Antibody replacements against cytochrome c

The target is cytochrome c from Alphaproteobacteria: MVGIALGAAALAGGWIWLRAKSSGIDYTDSAQVAQGKALYLTHCASCHGEQLQGEPDWQTRKPTGELPAPPHDSSGHTWHHPEQQLFAIIKHGMARFAPPGYKTAMPSFVGVMTDAEIRSVLAYIESTWPPEIHQRRAALDKR

The starting antibody Fv, numbered sequentially along each chain, with heavy-chain residues marked HC and light-chain residues LC to distinguish them from the target's: VH: EVQLVESGGGLVQPGGSLRLSCAASEINFDIFGMRWVRQAPGKGLEWVSDIDYGGDTYYADSVKGRFSISRDNSKNTMYLQMSDLRAEDTAVYYCAREGFPGFGGMDVWGQGTTVTVSS VL: DIQMTQSPASLSASVGDRVTISCQASQDIYNDLNWYQHKPGRAPKLLIFDAAILQTGVPSRFSGSGSGTHFTLTISSLQPEDIATYYCLQDFDPPVTFGGGTKVEIK

The two are predicted to dock like this:
Amino acid sequence: MVGIALGAAALAGGWIWLRAKSSGIDYTDSAQVAQGKALYLTHCASCHGEQLQGEPDWQTRKPTGELPAPPHDSSGHTWHHPEQQLFAIIKHGMARFAPPGYKTAMPSFVGVMTDAEIRSVLAYIESTWPPEIHQRRAALDKR
Amino acid sequence: EVQLVESGGGLVQPGGSLRLSCAASEINFDIFGMRWVRQAPGKGLEWVSDIDYGGDTYYADSVKGRFSISRDNSKNTMYLQMSDLRAEDTAVYYCAREGFPGFGGMDVWGQGTTVTVSS
Amino acid sequence: DIQMTQSPASLSASVGDRVTISCQASQDIYNDLNWYQHKPGRAPKLLIFDAAILQTGVPSRFSGSGSGTHFTLTISSLQPEDIATYYCLQDFDPPVTFGGGTKVEIK
Repeated sequence: MVGIALGAAALAGGWIWLRAKSSGIDYTDSAQVAQGKALYLTHCASCHGEQLQGEPDWQTRKPTGELPAPPHDSSGHTWHHPEQQLFAIIKHGMARFAPPGYKTAMPSFVGVMTDAEIRSVLAYIESTWPPEIHQRRAALDKR
Repeated sequence: EVQLVESGGGLVQPGGSLRLSCAASEINFDIFGMRWVRQAPGKGLEWVSDIDYGGDTYYADSVKGRFSISRDNSKNTMYLQMSDLRAEDTAVYYCAREGFPGFGGMDVWGQGTTVTVSS
Repeated sequence: DIQMTQSPASLSASVGDRVTISCQASQDIYNDLNWYQHKPGRAPKLLIFDAAILQTGVPSRFSGSGSGTHFTLTISSLQPEDIATYYCLQDFDPPVTFGGGTKVEIK
């Protein structure tokens, strides 16, 4: 009994730790979301808006060639993409992944936010999405 | 510049097999999902199959159980193994990469490879 | 499955005309709608992604609008090189589905 309980707890603890390491993003975790909101307001809101609304005319390229900052709410296109792609963009910046000559004002946050902090920002953003968006995103993994 | 090049098309008898390849020149191949789209003679574009960056696979009902998509990230290459081919599988097969944040949609396509299923 | 109904199936217009192509989804797809141009013997070409964003290198005479279930592709001044078949595509929910296409010709 004790050995089984310890084994189950170790496996559950290992599973939770591995899940956090592999995903690390939980929009239902109020502590992670609160940290993410503070980081979003500090690092993201100046371009993406305090209400996640993006810049005006975000779907039209600026005269300098880049797109304005998109919304991160359901009116934008953030929710179209897997968490790992979103994480990669925040950490490394857009220019690393875009074709040559692609113009972007989205910087890298390496050295500005840790990986855990980037995940908290994503948890906050995701926490603002309506339930049908979450259902859609969960279903994408099953296909 | 990013390029996708399909190969492996040809003439095959009904019930036969072919393997299509899609070679990418992009160093970041492993973070993109990849897609096969086909066009039969006189028809519109039809989605065939996806493989996401994590290796999960998805198929149109018309090909499920007969086609198998795979990828080899070390070679920047996606494959479509086609088995039990039928006349209705005759088409030009295009590979494309899936959208990415900031430059979405299928922004890069191959030129296509023709599969003809005929006795 | 999400059905994409595209209209018209074909059209003829004069050079310089404004052309509008419609695409209707059978359910709400938000803005997860893309437009492609396809010319015979060539690869399809992305024109518009996420309903309204013009792809890099696409002429500014092309534009997209709409959200939810109704979307349009507009060519403000048709040019001879715009002869093609145009497709909308939803990528919101599998299976991924194209509209039936709109063949555009110069009269």

All structures and binding outcomes here are computed, not measured.

1. Problem: Is it correct that Y to S at HC position 53, with G to V at HC position 102, outperforms the starting template in predicted binding? Solution: Incorrect; it falls far short, and the template stays. HC S53 trades ring packing on target P82 and Q84 for a hydrogen bond to Q84. HC V102 touches M94 but loses glycine's backbone hydrogen bond to Y102, suggesting that a branched side chain disturbs this loop.

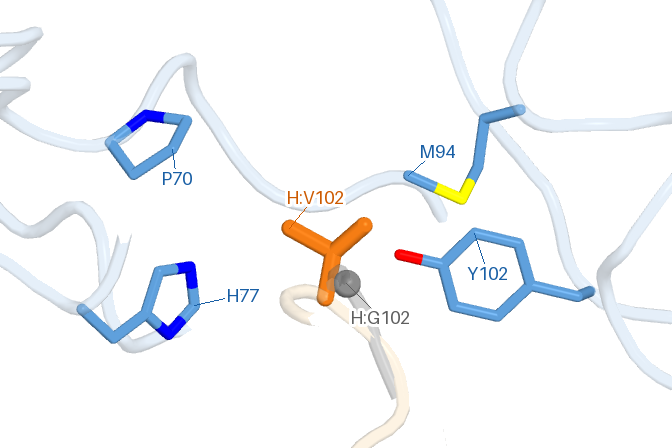
G to V at HC position 102 with target M94 and Y102; in close-ups the old side chain is gray, the new orange and the target blue. Here and below, any dashes link polar atoms that lie close in one sampled model; only those that persist from model to model count as bonds in the text.

2. Problem: Would F to I at LC position 49 and I to L at LC position 53 tighten or loosen the predicted grip? Solution: Loosen it greatly. In the template, framework residue LC F49 grazes target R61 and L67, while LC I53 rests against Q59 and L67. The mutant cannot be placed reliably on the target, so contacts offer no explanation.

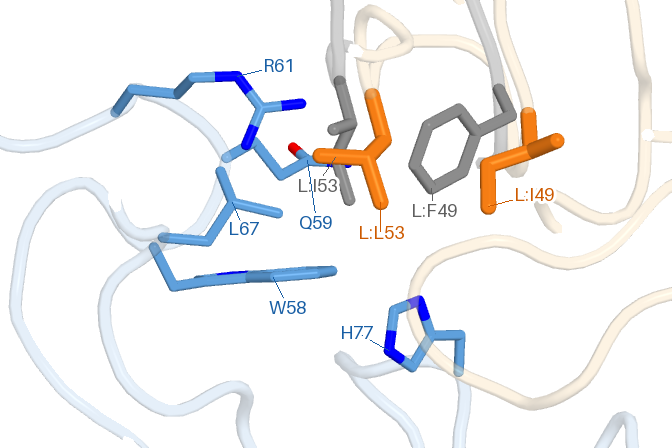
F to I at LC position 49 and I to L at LC position 53, with target Q59, R61 and L67.

3. Problem: Good or bad for predicted binding: D to M at LC position 32? Solution: Good, and this becomes the template. Aspartate touches only target H80, whereas methionine also reaches W79 and R136, and the LC D91 backbone gains a hydrogen bond to R136. A flexible, nonpolar chain probably suits these ring faces better than a short, charged one.

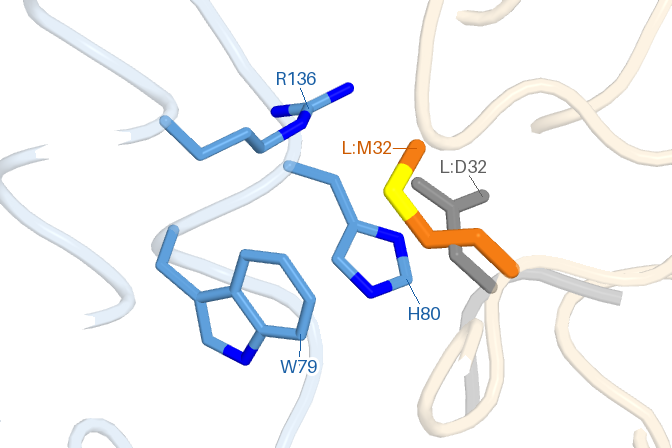
D to M at LC position 32, with target W79, H80 and R136.

4. Problem: Is the template predicted to be outperformed with Y to W at HC position 58, G to R at HC position 99 and D to G at LC position 91? Solution: No; the mutant underperforms. HC W58 keeps contact with target R143 but loses tyrosine's hydrogen bond to the L140 backbone. HC R99 merely brushes H80, and LC G91 retains the backbone bond to R136. HC N28 and HC I31 also lose hydrogen bonds, so the cost may be distributed.

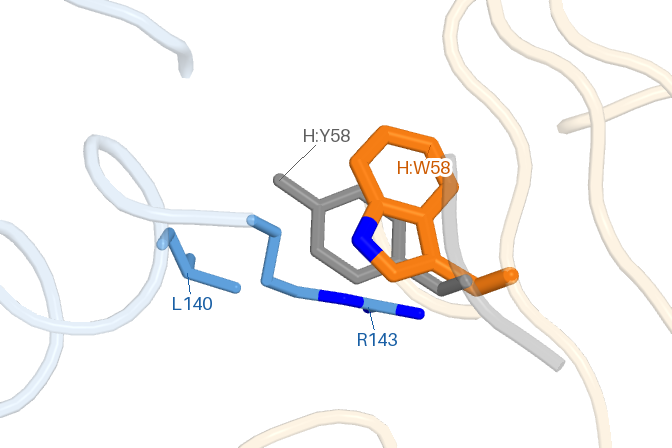
Y to W at HC position 58, with target L140 and R143.

5. Problem: Would Y to P at HC position 53 and T to Y at LC position 56 tighten or loosen the modelled grip? Solution: Tighten it, and both carry forward. HC P53 gives up packing on target P82 and Q84. LC Y56 exchanges threonine's hydrogen bond to R61 for one to the G101 backbone, and lies against R61, G101 and Y102. This broader contact plausibly drives the gain, though neither replacement is tested alone.

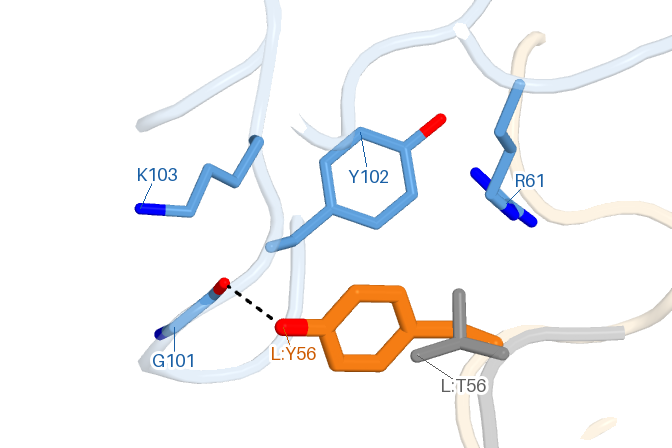
T to Y at LC position 56, with target R61, G101 and Y102.

6. Problem: Good or bad for computed binding: N to L at HC position 28 and F to M at HC position 103? Solution: Bad. HC position 28 touches target F97 either way. HC M103 shifts from M94, F97 and A98 toward A98, P99 and Y102, and may cover this hydrophobic patch less well than a ring.

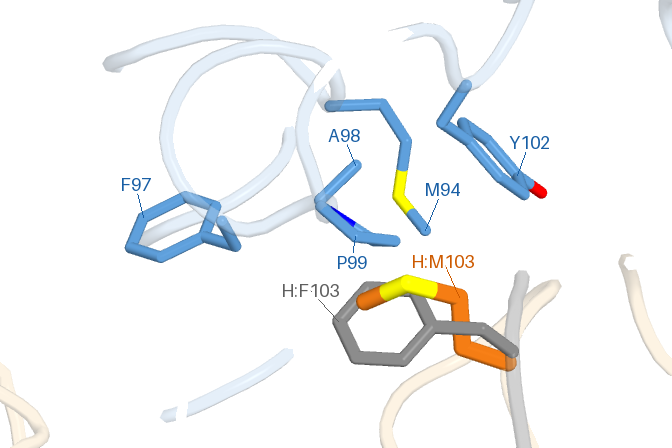
F to M at HC position 103, with target M94, F97, A98, P99 and Y102.

7. Problem: Does D to S at LC position 50, with L to Y at LC position 54, beat the template in predicted binding? Solution: No; it trails badly. LC Y54 keeps the backbone bond to target R61 and adds packing. LC S50, however, loses aspartate's hydrogen bonds to H77 and H80, and LC N31 loses its bonds to G76 and H80. This disrupted polar network is the likelier cause.

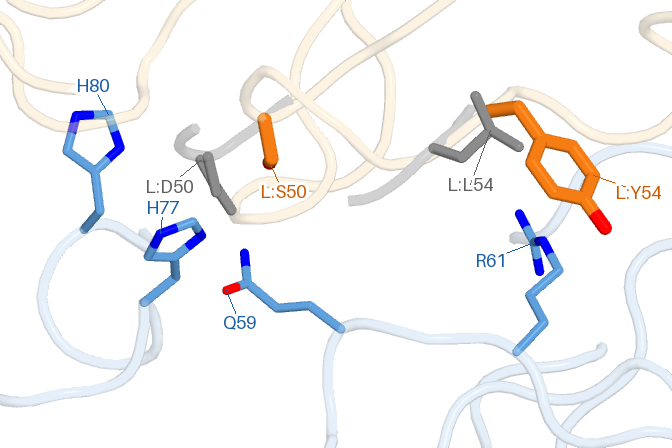
D to S at LC position 50 and L to Y at LC position 54, with target R61, H77 and H80.

8. Problem: Would D to R at HC position 52 and Y to F at HC position 58 strengthen or weaken the predicted hold? Solution: Strengthen it, giving a new template. HC R52, where aspartate has no stable contact, takes over the hydrogen bond from HC Y58 to the target's L140 backbone. HC F58 moves from R143 onto L140 and K142. The pair seems to divide polar and nonpolar duties.

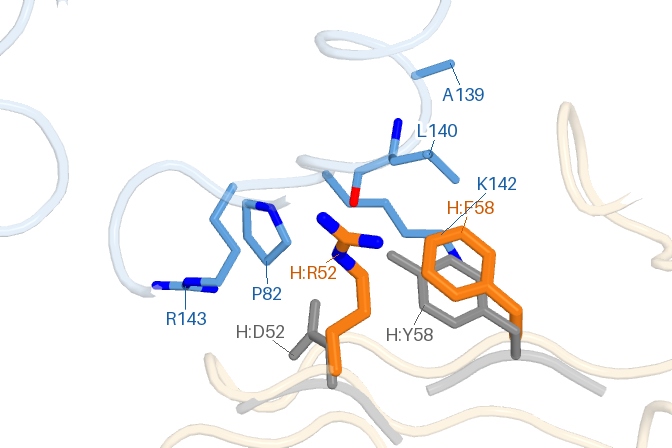
D to R at HC position 52 and Y to F at HC position 58, with target L140, K142 and R143.

9. Problem: Good or bad for modelled binding: F to H at HC position 58 and D to W at LC position 50? Solution: Bad. HC H58 leaves target L140 and K142 for R143. LC W50 bonds to Q59 and H77, but both it and LC N31 lose their hydrogen bonds to H80. A bulky indole apparently cannot bridge the histidines as a carboxylate does.

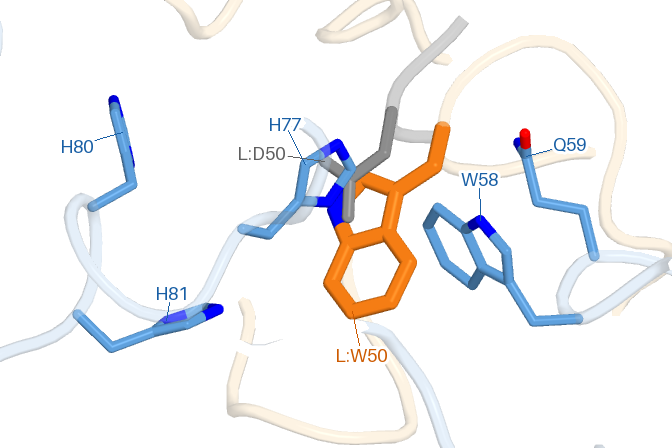
D to W at LC position 50, with target Q59, H77 and H80.

10. Problem: Is it correct that F to Y at HC position 58, with P to I at HC position 101, improves predicted binding? Solution: Incorrect; it is far worse. HC Y58 makes no lasting contact, perhaps because HC R52 now fills its former bonding role. HC I101 keeps target H81 and I89 but swaps Q85 for M94; losing proline's rigidity may also reshape the loop.

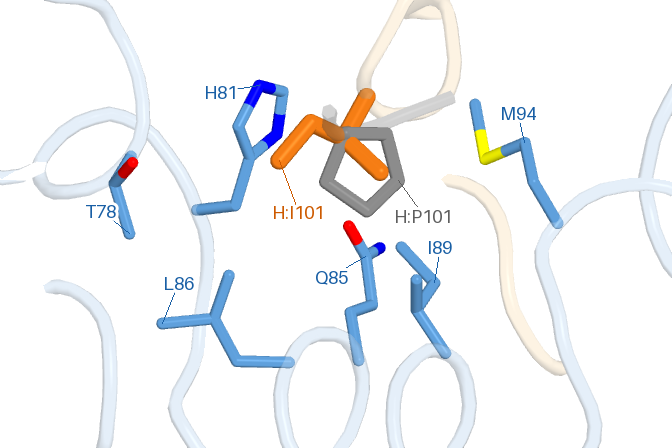
P to I at HC position 101, with target H81, Q85, I89 and M94.

11. Problem: Would F to E at LC position 92 tighten or loosen the computed grip? Solution: Loosen it greatly. Glutamate forms a salt bridge with target R136, but phenylalanine's packing against W79 and R136 disappears, as does its backbone bond to R136. The charge pair apparently cannot repay the lost aromatic cover.

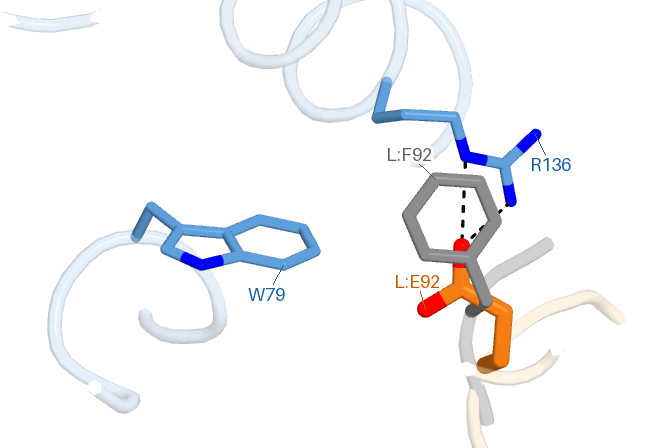
F to E at LC position 92, with target W79 and R136.

12. Problem: Good or bad for predicted binding: Y to L at LC position 30 and I to D at LC position 53? Solution: Very bad. LC L30 still touches target W79. LC D53 gains hydrogen bonds to Q59 and H77 but abandons W58 and L67, suggesting that charge is a poor substitute on this nonpolar surface.

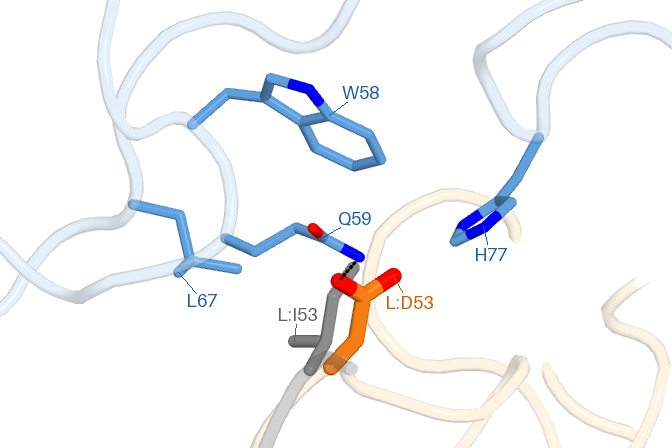
I to D at LC position 53, with target W58, Q59, L67 and H77.

13. Problem: Is the template predicted to be outperformed with I to L at HC position 31, F to Y at HC position 32 and L to V at LC position 54? Solution: Yes, and all three are kept. The local contacts do not explain why: HC L31 loses packing on target Q85 and A88, HC Y32 remains peripheral, and LC V54 keeps the backbone bond to R61. The gain may arise elsewhere, as HC R52 forms a salt bridge with D141 and the HC G99 backbone bonds to H81.

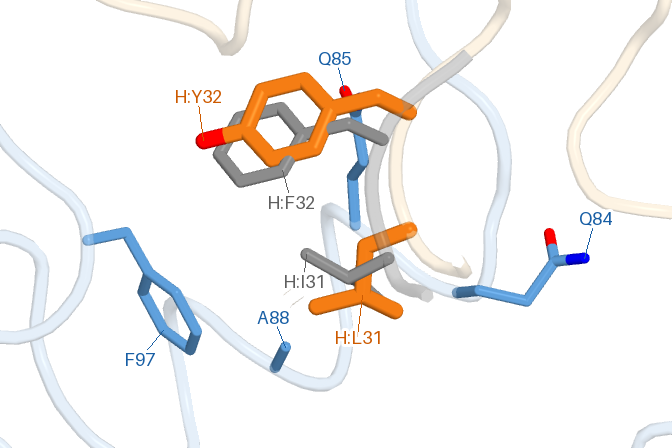
I to L at HC position 31 and F to Y at HC position 32, with target Q84, Q85, A88 and F97.

14. Problem: Would G to M at HC position 102 and D to Q at LC position 91 tighten or loosen the predicted grip? Solution: Loosen it greatly. LC Q91 preserves the backbone bond to target R136. HC M102 leaves Y102 for H81, P82 and Q85, and HC R52 loses its salt bridge. As with valine, a side chain here seems to unsettle the loop.

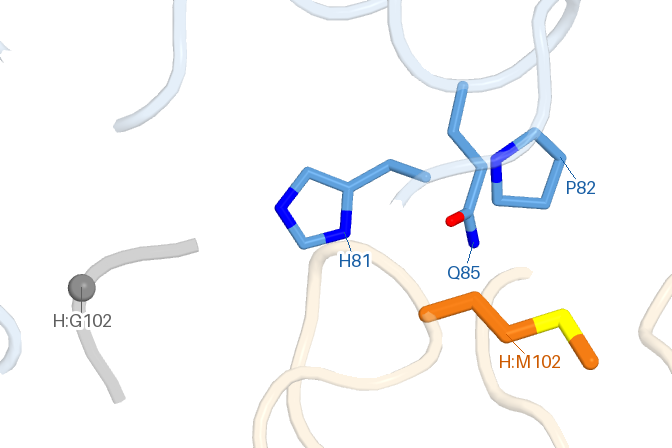
G to M at HC position 102, with target H81, P82 and Q85 and the old binder laid onto the new pose.

15. Problem: Good or bad for computed binding: Y to R at LC position 30 and D to T at LC position 50? Solution: Very bad. LC R30 bonds to the target's S74 backbone but forfeits tyrosine's contacts with W79 and E132. LC T50 touches W58 and H77 yet hydrogen-bonds to neither H77 nor H80. Either loss could matter.

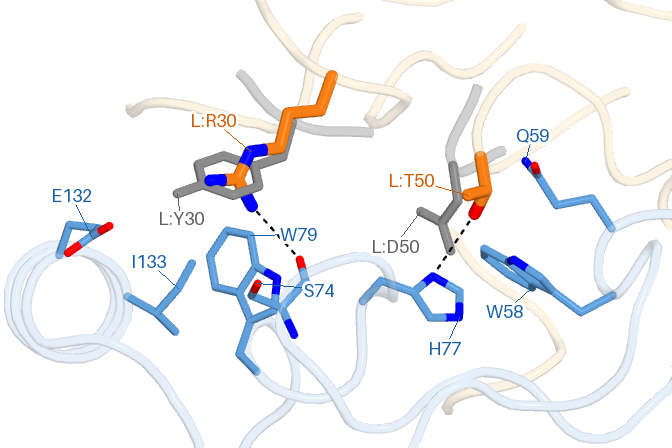
Y to R at LC position 30 and D to T at LC position 50, with target S74, H77, W79 and E132.

The best design is mutant 13, which is predicted to bind far better than the start: VH: EVQLVESGGGLVQPGGSLRLSCAASEINFDLYGMRWVRQAPGKGLEWVSDIRPGGDTFYADSVKGRFSISRDNSKNTMYLQMSDLRAEDTAVYYCAREGFPGFGGMDVWGQGTTVTVSS VL: DIQMTQSPASLSASVGDRVTISCQASQDIYNMLNWYQHKPGRAPKLLIFDAAIVQYGVPSRFSGSGSGTHFTLTISSLQPEDIATYYCLQDFDPPVTFGGGTKVEIK

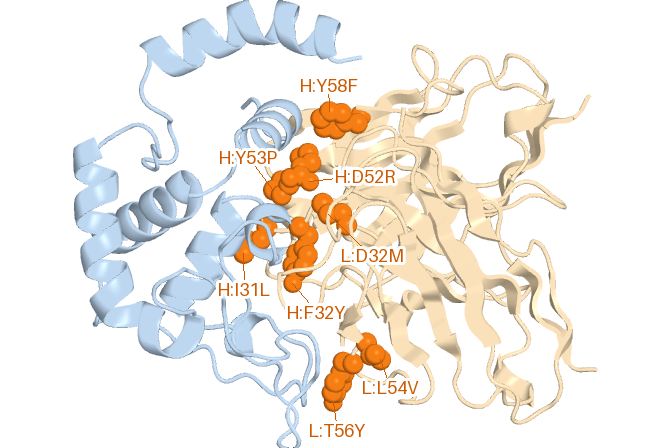
The final complex, with the target pale blue, the binder pale orange and side chains differing from the start as orange spheres.

What does this target want? The predictions favor nonpolar cover around its W79 and R136, from LC M32 and LC F92, the only positions tested singly. Evidence from combined replacements favors LC Y30 beside W79 and E132, LC D50 bridging H77 and H80, LC I53 against W58 and L67, and LC Y56 against G101 and Y102. It also favors aromatic HC F103 on the M94 and F97 patch, which HC F100 borders, with HC P101 and HC G102 probably shaping that loop. HC R52 and HC F58 suit the target's D141 and L140.

The predictions disfavor trading hydrophobic packing for charge at LC positions 53 and 92, removing the carboxylate at LC position 50, and adding a side chain at HC position 102. A new hydrogen bond or salt bridge must be weighed against the contacts it displaces.